Client: The target is an acyl-CoA-binding protein from Comamonadaceae: MSDLNTAFEAAKEAALNMSERPDNQTLLKLYGLYKQGAHGDNNEPKPGFTDFVASAKWNAWNQCKGMAQDDAKQQYIDMIQELL

The starting nanobody, numbered sequentially along its chain, is: QVQLVESGGGVVQTGDSLMLSCTVSGHTSSVKATGWFRQTPRKQREFVAAIDANGALTIYGNSVKGRFTVSRDNAKNMVYLRMNSLKPEDTAVYFCAVALKLSIGLRRENKYDYWGQGTQVTVSS

Here is the predicted structure of the unmutated complex.
Amino acid sequence: MSDLNTAFEAAKEAALNMSERPDNQTLLKLYGLYKQGAHGDNNEPKPGFTDFVASAKWNAWNQCKGMAQDDAKQQYIDMIQELL
Amino acid sequence: QVQLVESGGGVVQTGDSLMLSCTVSGHTSSVKATGWFRQTPRKQREFVAAIDANGALTIYGNSVKGRFTVSRDNAKNMVYLRMNSLKPEDTAVYFCAVALKLSIGLRRENKYDYWGQGTQVTVSS
């Protein structure tokens, strides 16, 4: 496993074990970066406007579109390290 | 059960370097992170640095960032704190501690399940 991928998986593990929640804006940015790092660009259809949570998540991932997966992984790691 | 022993403390001059070691024994496979904290008589215990079990994530306290480096040697079950550019403000008892869960909040002492006895570092002017 590469050093970047090892760090990305460790950052994911840490994020799953939060005792204090960051604000929603931070959580959505983390979500978007995680999805971009793990899967690449968002190619999912946009949810309906009345599904506010799904729309926010979709938009957060979509804002990362075009970012290289490794860059997204590094940004995710950096954000988690600031929160640790 | 996990046991921790710190070593490498001592008296040094401002600007010197010093390396602390934490030897971890017992059920070491359950360890997810190792942290360093320090205690002065007039202040609350302060987070210094932490490293996850694979060495992939490192975290530093703001007062030591850029000067201190945490590292590990898993073959020896050791975690190191290399302290460069030491200042009188770094004078403290340094403790290593281990967490059995990798989590947000590793700067907090209550995330750590086992603690060493501490080693004194004194930095003279």

Consultant: All structures and outcomes here come from computation rather than experiment.

Client: In the first trial, does L102M make the binder less sticky?

Consultant: No, it is predicted to be about equally sticky. In the binder's CDR3 loop, methionine keeps leucine's contacts with target Glu13 and Ala14 and the backbone hydrogen bond to Asn17, losing only Ala10. The starting design remains the incumbent.

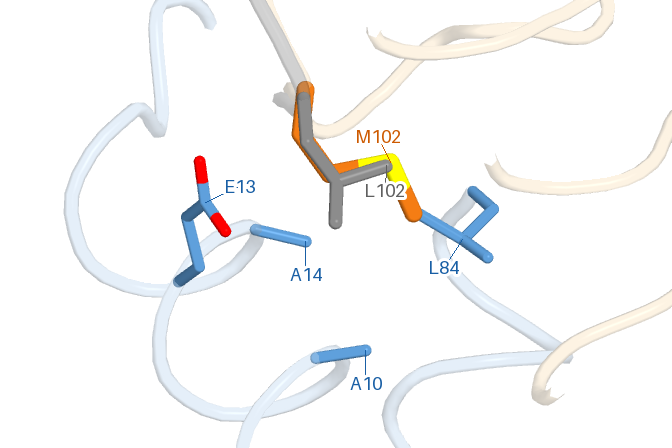
L102M beside target Ala10, Glu13 and Ala14, with the old side chain gray, the new one orange and target residues blue. Dashes in these pictures mark polar contacts in a single prediction; the text counts only contacts that most of the models share.

Client: Is I104M an upgrade?

Consultant: Yes, a predicted upgrade, and it carries forward. This CDR3 residue leaves target Ala14, Ala15, Met18 and Ile80 for the loop residues Glu20 and Pro22, keeping Leu83. Binder Gly105 gains a backbone hydrogen bond with target Leu83, while binder Lys32 loses its salt bridge to target Glu13. Flexible methionine may let the binder settle differently.

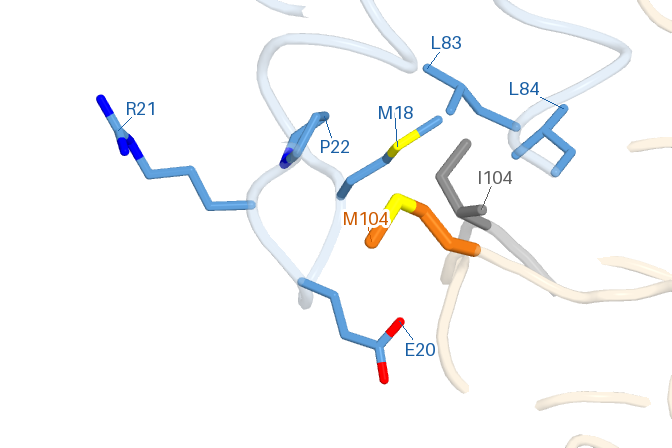
I104M near target Glu20, Pro22 and Leu83, with the old binder laid onto the new pose.

Client: Is K101E expected to increase affinity?

Consultant: No, a large decrease is expected. Lys101 in CDR3 only grazes target Ser19, yet the variant has no reliable docked position. That slight contact doesn't explain the loss, though a new negative charge may be unwelcome near target Glu20.

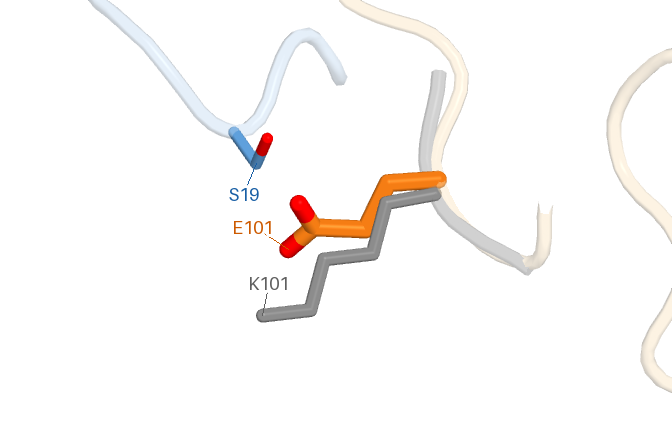
K101E beside target Ser19, with the variant laid onto the earlier pose.

Client: Does A56Q compromise binding relative to the incumbent?

Consultant: No, it is predicted to roughly match it. Alanine in CDR2 skims target Ala7 and Ala10, whereas the longer glutamine rests against Thr6 and Ala10. The added contact with this helix brings no evident benefit, so alanine stays.

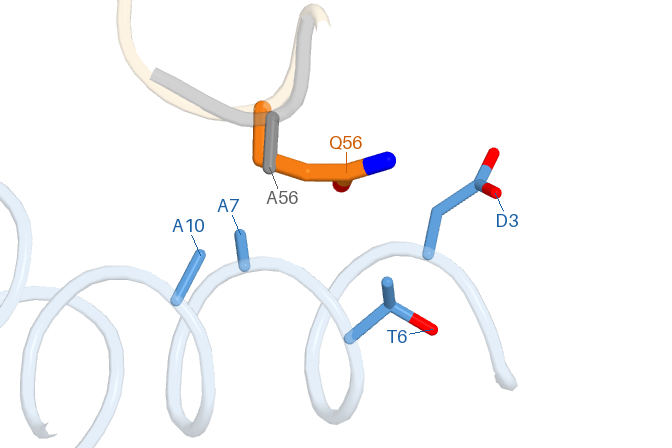
A56Q beside target Thr6, Ala7 and Ala10.

Client: Are S103H and G105H together likely to hurt the interaction?

Consultant: No, they are predicted to help, and both join the incumbent. In CDR3, Ser103 hardly reaches the target, but His103 hydrogen-bonds to its Ser19 and Glu20. Binder His105 keeps glycine's backbone bond to target Leu83, and binder Met104 gains one to target Glu20. Histidine's longer, polar side chain plausibly suits that loop, although the trial cannot separate the two changes.

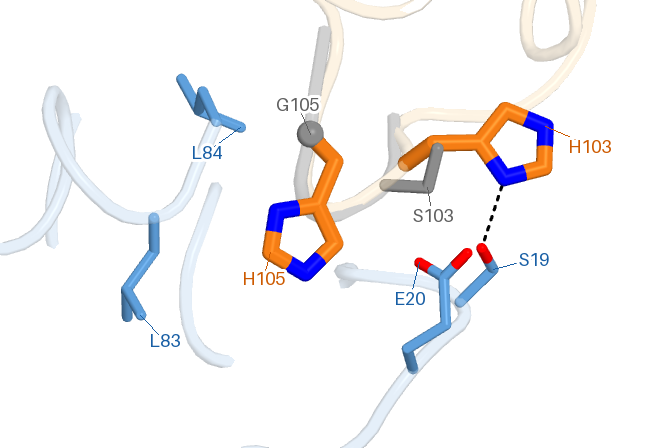
S103H and G105H with target Ser19, Glu20, Leu83 and Leu84.

Client: I'm deciding whether to order A56L. Does it bind better or worse than the incumbent?

Consultant: Neither, predicted binding is about the same. Leucine lies against target Thr6 and Ala10, which alanine only brushes. As with glutamine, extra bulk seems merely tolerated, and the change is not kept.

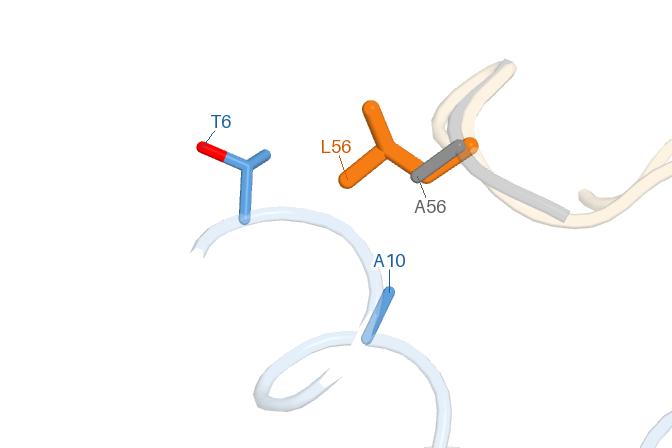
A56L beside target Thr6 and Ala10.

Client: With N110G, does the binder become less sticky?

Consultant: No, it is modelled as similarly sticky. Neither asparagine nor glycine at this CDR3 position makes lasting contact with the target, which probably explains the indifference. The incumbent stands.

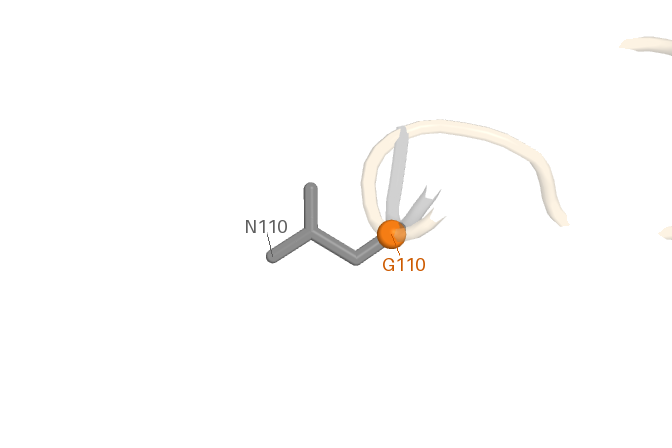
N110G, with no target residue close enough to be drawn.

Client: Is K111S an upgrade?

Consultant: No, a large predicted downgrade. Lys111 in CDR3 forms a salt bridge with target Glu20. Serine is short and uncharged, and no convincing complex emerges with it, suggesting that the charge pair helps anchor the loop.

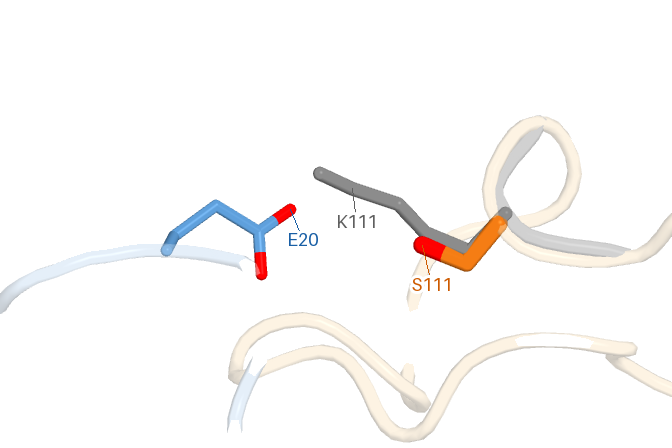
K111S near target Glu20, with the variant laid onto the earlier pose.

Client: Is A56T with H103K expected to increase affinity?

Consultant: No, a decrease is expected. Binder Thr56, like alanine, scarcely meets the target helix. Binder Lys103 still leans on target Glu20 but lacks histidine's hydrogen bonds to Ser19 and Glu20. Losing those is a plausible cause, despite lysine's complementary charge, but neither change is tested alone.

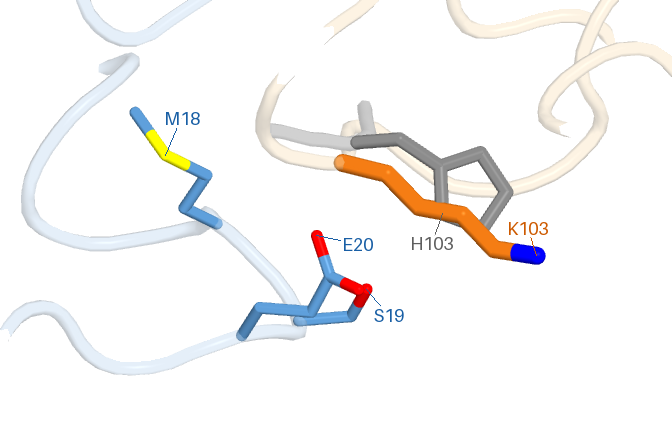
H103K beside target Met18, Ser19 and Glu20.

Client: Does L106I compromise binding?

Consultant: Yes, the prediction is that it does. Either side chain at this CDR3 position touches target Leu84. However, binder Leu57 loses target Ala10 and Ala11 while gaining Leu84, and binder Ile59 loses target Gln81. Branching closer to the backbone may shift how CDR2 sits.

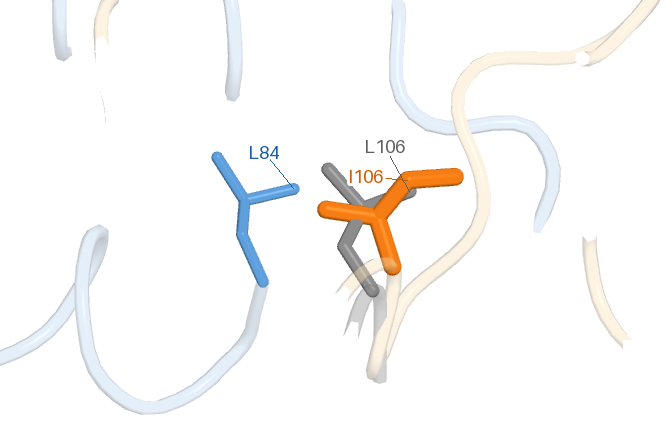
L106I beside target Leu84.

Client: Is I59P likely to hurt the interaction?

Consultant: Yes, it is predicted to hurt badly. Ile59 in CDR2 nestles against target Gln81 and Leu84, while the proline variant cannot be placed with confidence. Proline may both remove that packing and distort the strand where binder Thr58 makes a backbone hydrogen bond to target Gln81.

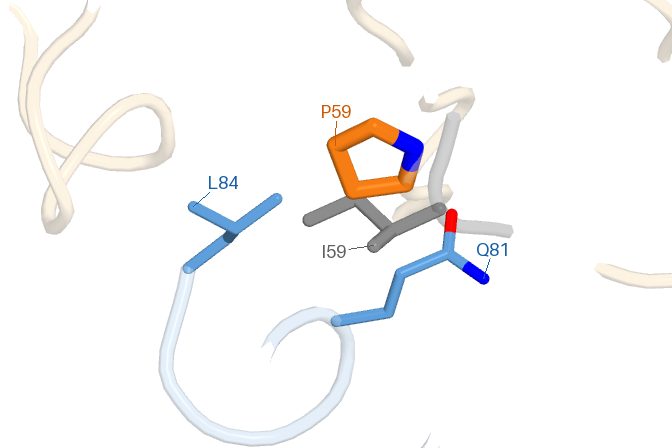
I59P beside target Gln81 and Leu84.

Client: Suppose I order T58L with L102E. Does that bind better or worse?

Consultant: Worse; predicted binding drops sharply, with no dependable arrangement of the complex. In the incumbent, Thr58 bonds through its backbone to target Gln81, and binder Leu102 sits against target Ala14 and Leu84. Burying glutamate in that nonpolar spot could be costly, though T58L may contribute too.

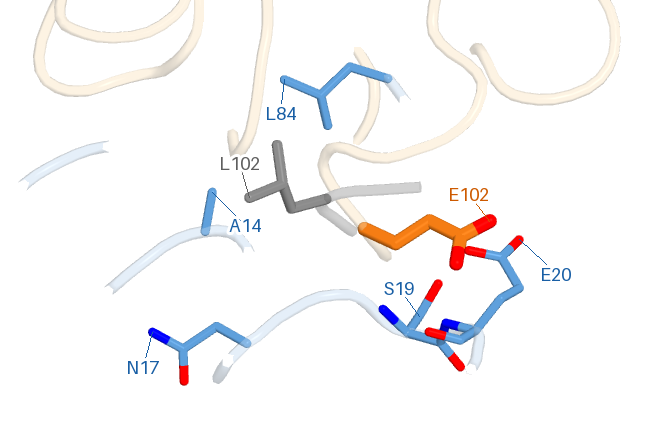
L102E near target Ala14, Ser19 and Leu84, with the variant laid onto the earlier pose.

Client: With L57Y and H103F, does the binder become less sticky?

Consultant: Yes, far less sticky by prediction, and no clear binding mode appears. The incumbent's Leu57, in CDR2, touches target Ala10 and Ala11, and tyrosine needs more room. Phenylalanine cannot make the side-chain hydrogen bonds that histidine can offer target Ser19 and Glu20. This trial alone cannot divide the blame.

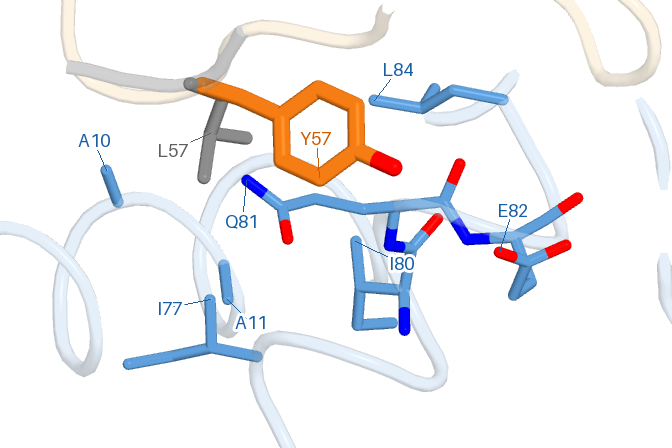
L57Y near target Ala10, Ala11 and Gln81, with the variant laid onto the earlier pose.

Client: Is K101R with L106Y an upgrade?

Consultant: No, a steep predicted downgrade, leaving the binder without a trustworthy placement. Binder Lys101 and Leu106 rest on target Ser19 and Leu84, respectively. Both replacements preserve charge but add bulk, so crowding at either site is possible.

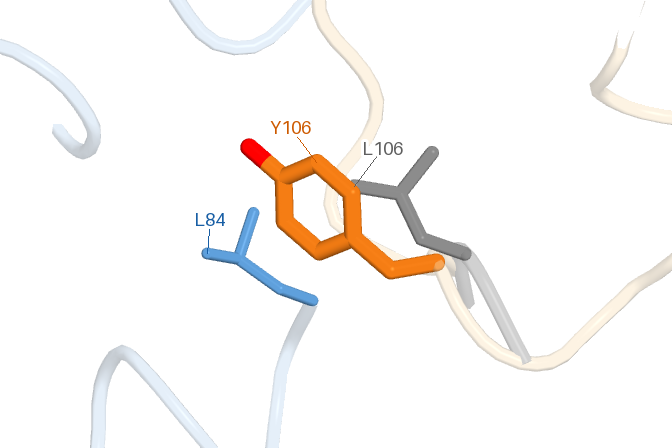
L106Y beside target Leu84, with the variant laid onto the earlier pose.

Client: Is M104L expected to increase affinity?

Consultant: No, a decrease is expected. Leucine keeps methionine's contacts with target Glu20 and Pro22 and adds Met18 and Leu83, so the contacts don't explain the result. Since isoleucine also trails methionine, this site may prefer an unbranched chain.

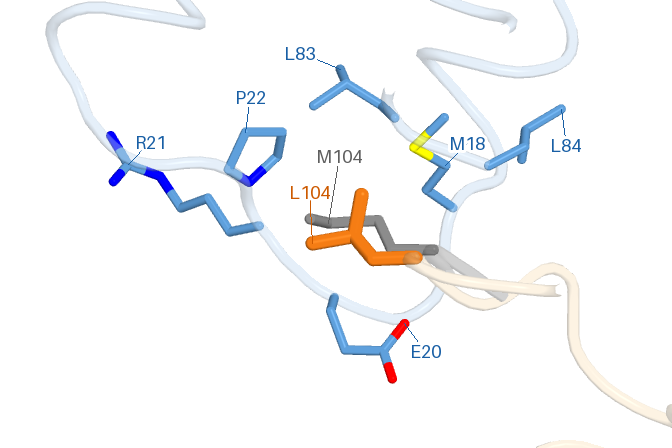
M104L among target Met18, Glu20, Pro22 and Leu83.

Client: Do L106S and K111N together compromise binding?

Consultant: Yes, severely in the prediction, which finds no settled complex. Serine offers little of leucine's greasy surface to target Leu84, and asparagine cannot replace lysine's salt bridge to target Glu20. Given K111S, losing the lysine might be enough by itself.

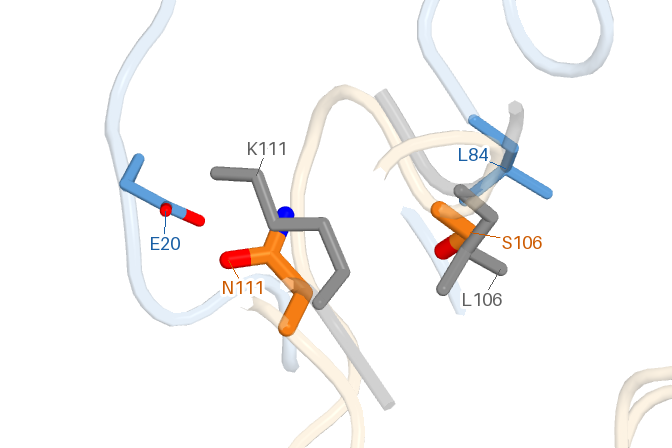
L106S and K111N with target Glu20 and Leu84.

Client: Is L57Y alone likely to hurt the interaction?

Consultant: No, the predicted interaction stays about the same, so leucine remains. Tyrosine keeps target Ala11, trades Ala10 for Ala14, Ile80, Gln81 and Leu84, and hydrogen-bonds to the Ile77 backbone. Perhaps offsetting this, binder Ile59 loses target Gln81 and binder Arg107 loses its bond to target Leu84. The earlier double change therefore probably suffers from H103F or from the combination.

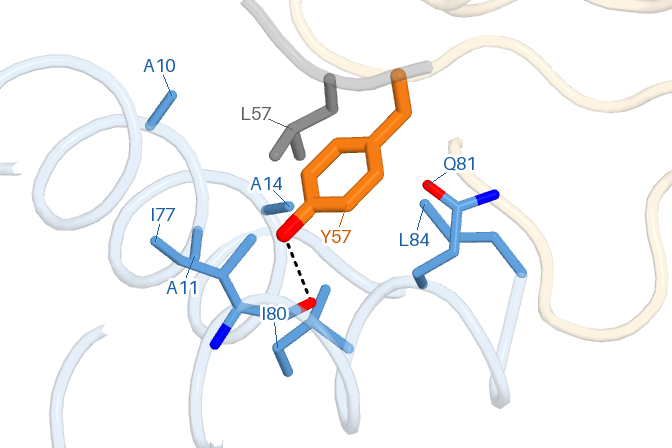
L57Y among target Ala11, Ala14, Ile77, Ile80, Gln81 and Leu84.

Client: I'm considering ordering N54S. Does it bind better or worse than the incumbent?

Consultant: Better; predicted binding improves, and the change is kept. Asn54 in CDR2 has no persistent target contact, and serine only brushes target Ala10. Nearby, binder Leu57 gains packing against target Gln81 and Leu84, so the smaller residue may help indirectly by letting CDR2 settle.

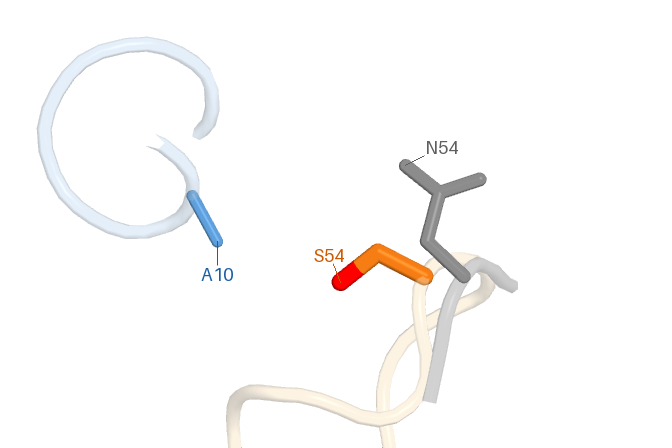
N54S beside target Ala10.

Client: Which design is best overall?

Consultant: The one carrying N54S, S103H, I104M and G105H, which has a confidently modelled interface and is predicted to bind far better than the start: QVQLVESGGGVVQTGDSLMLSCTVSGHTSSVKATGWFRQTPRKQREFVAAIDASGALTIYGNSVKGRFTVSRDNAKNMVYLRMNSLKPEDTAVYFCAVALKLHMHLRRENKYDYWGQGTQVTVSS

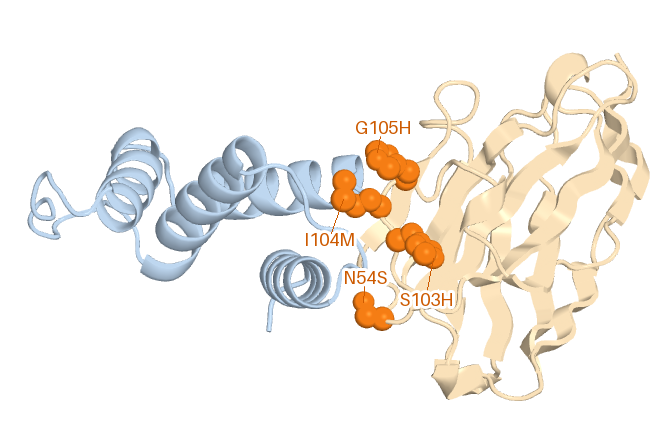
The final complex, with the target pale blue, the binder pale orange and side chains that differ from the start as orange spheres.

Client: What does this target want from a binder?

Consultant: The predictions favor nonpolar packing on the target's helices and terminal Leu84, supplied by binder Leu57, Ile59, Leu102 and Leu106. Hydrogen bonds from binder Thr58, His105 and Arg107 also hold the target's C-terminal end. At the target loop around Ser19 and Glu20, they favor a binder with hydrogen-bonding histidine at 103, flexible methionine at 104 and positive lysines at 101 and 111. At the binder's edge, small serine is preferred at 54, while 56 and 110 tolerate the changes tried.

They argue against reversing the charge at binder position 101, removing it at 111, proline at 59, branched chains at 104 and isoleucine at 106. Glutamate at 102, lysine or phenylalanine at 103, and serine or tyrosine at 106 also look risky, though that evidence comes only from paired changes.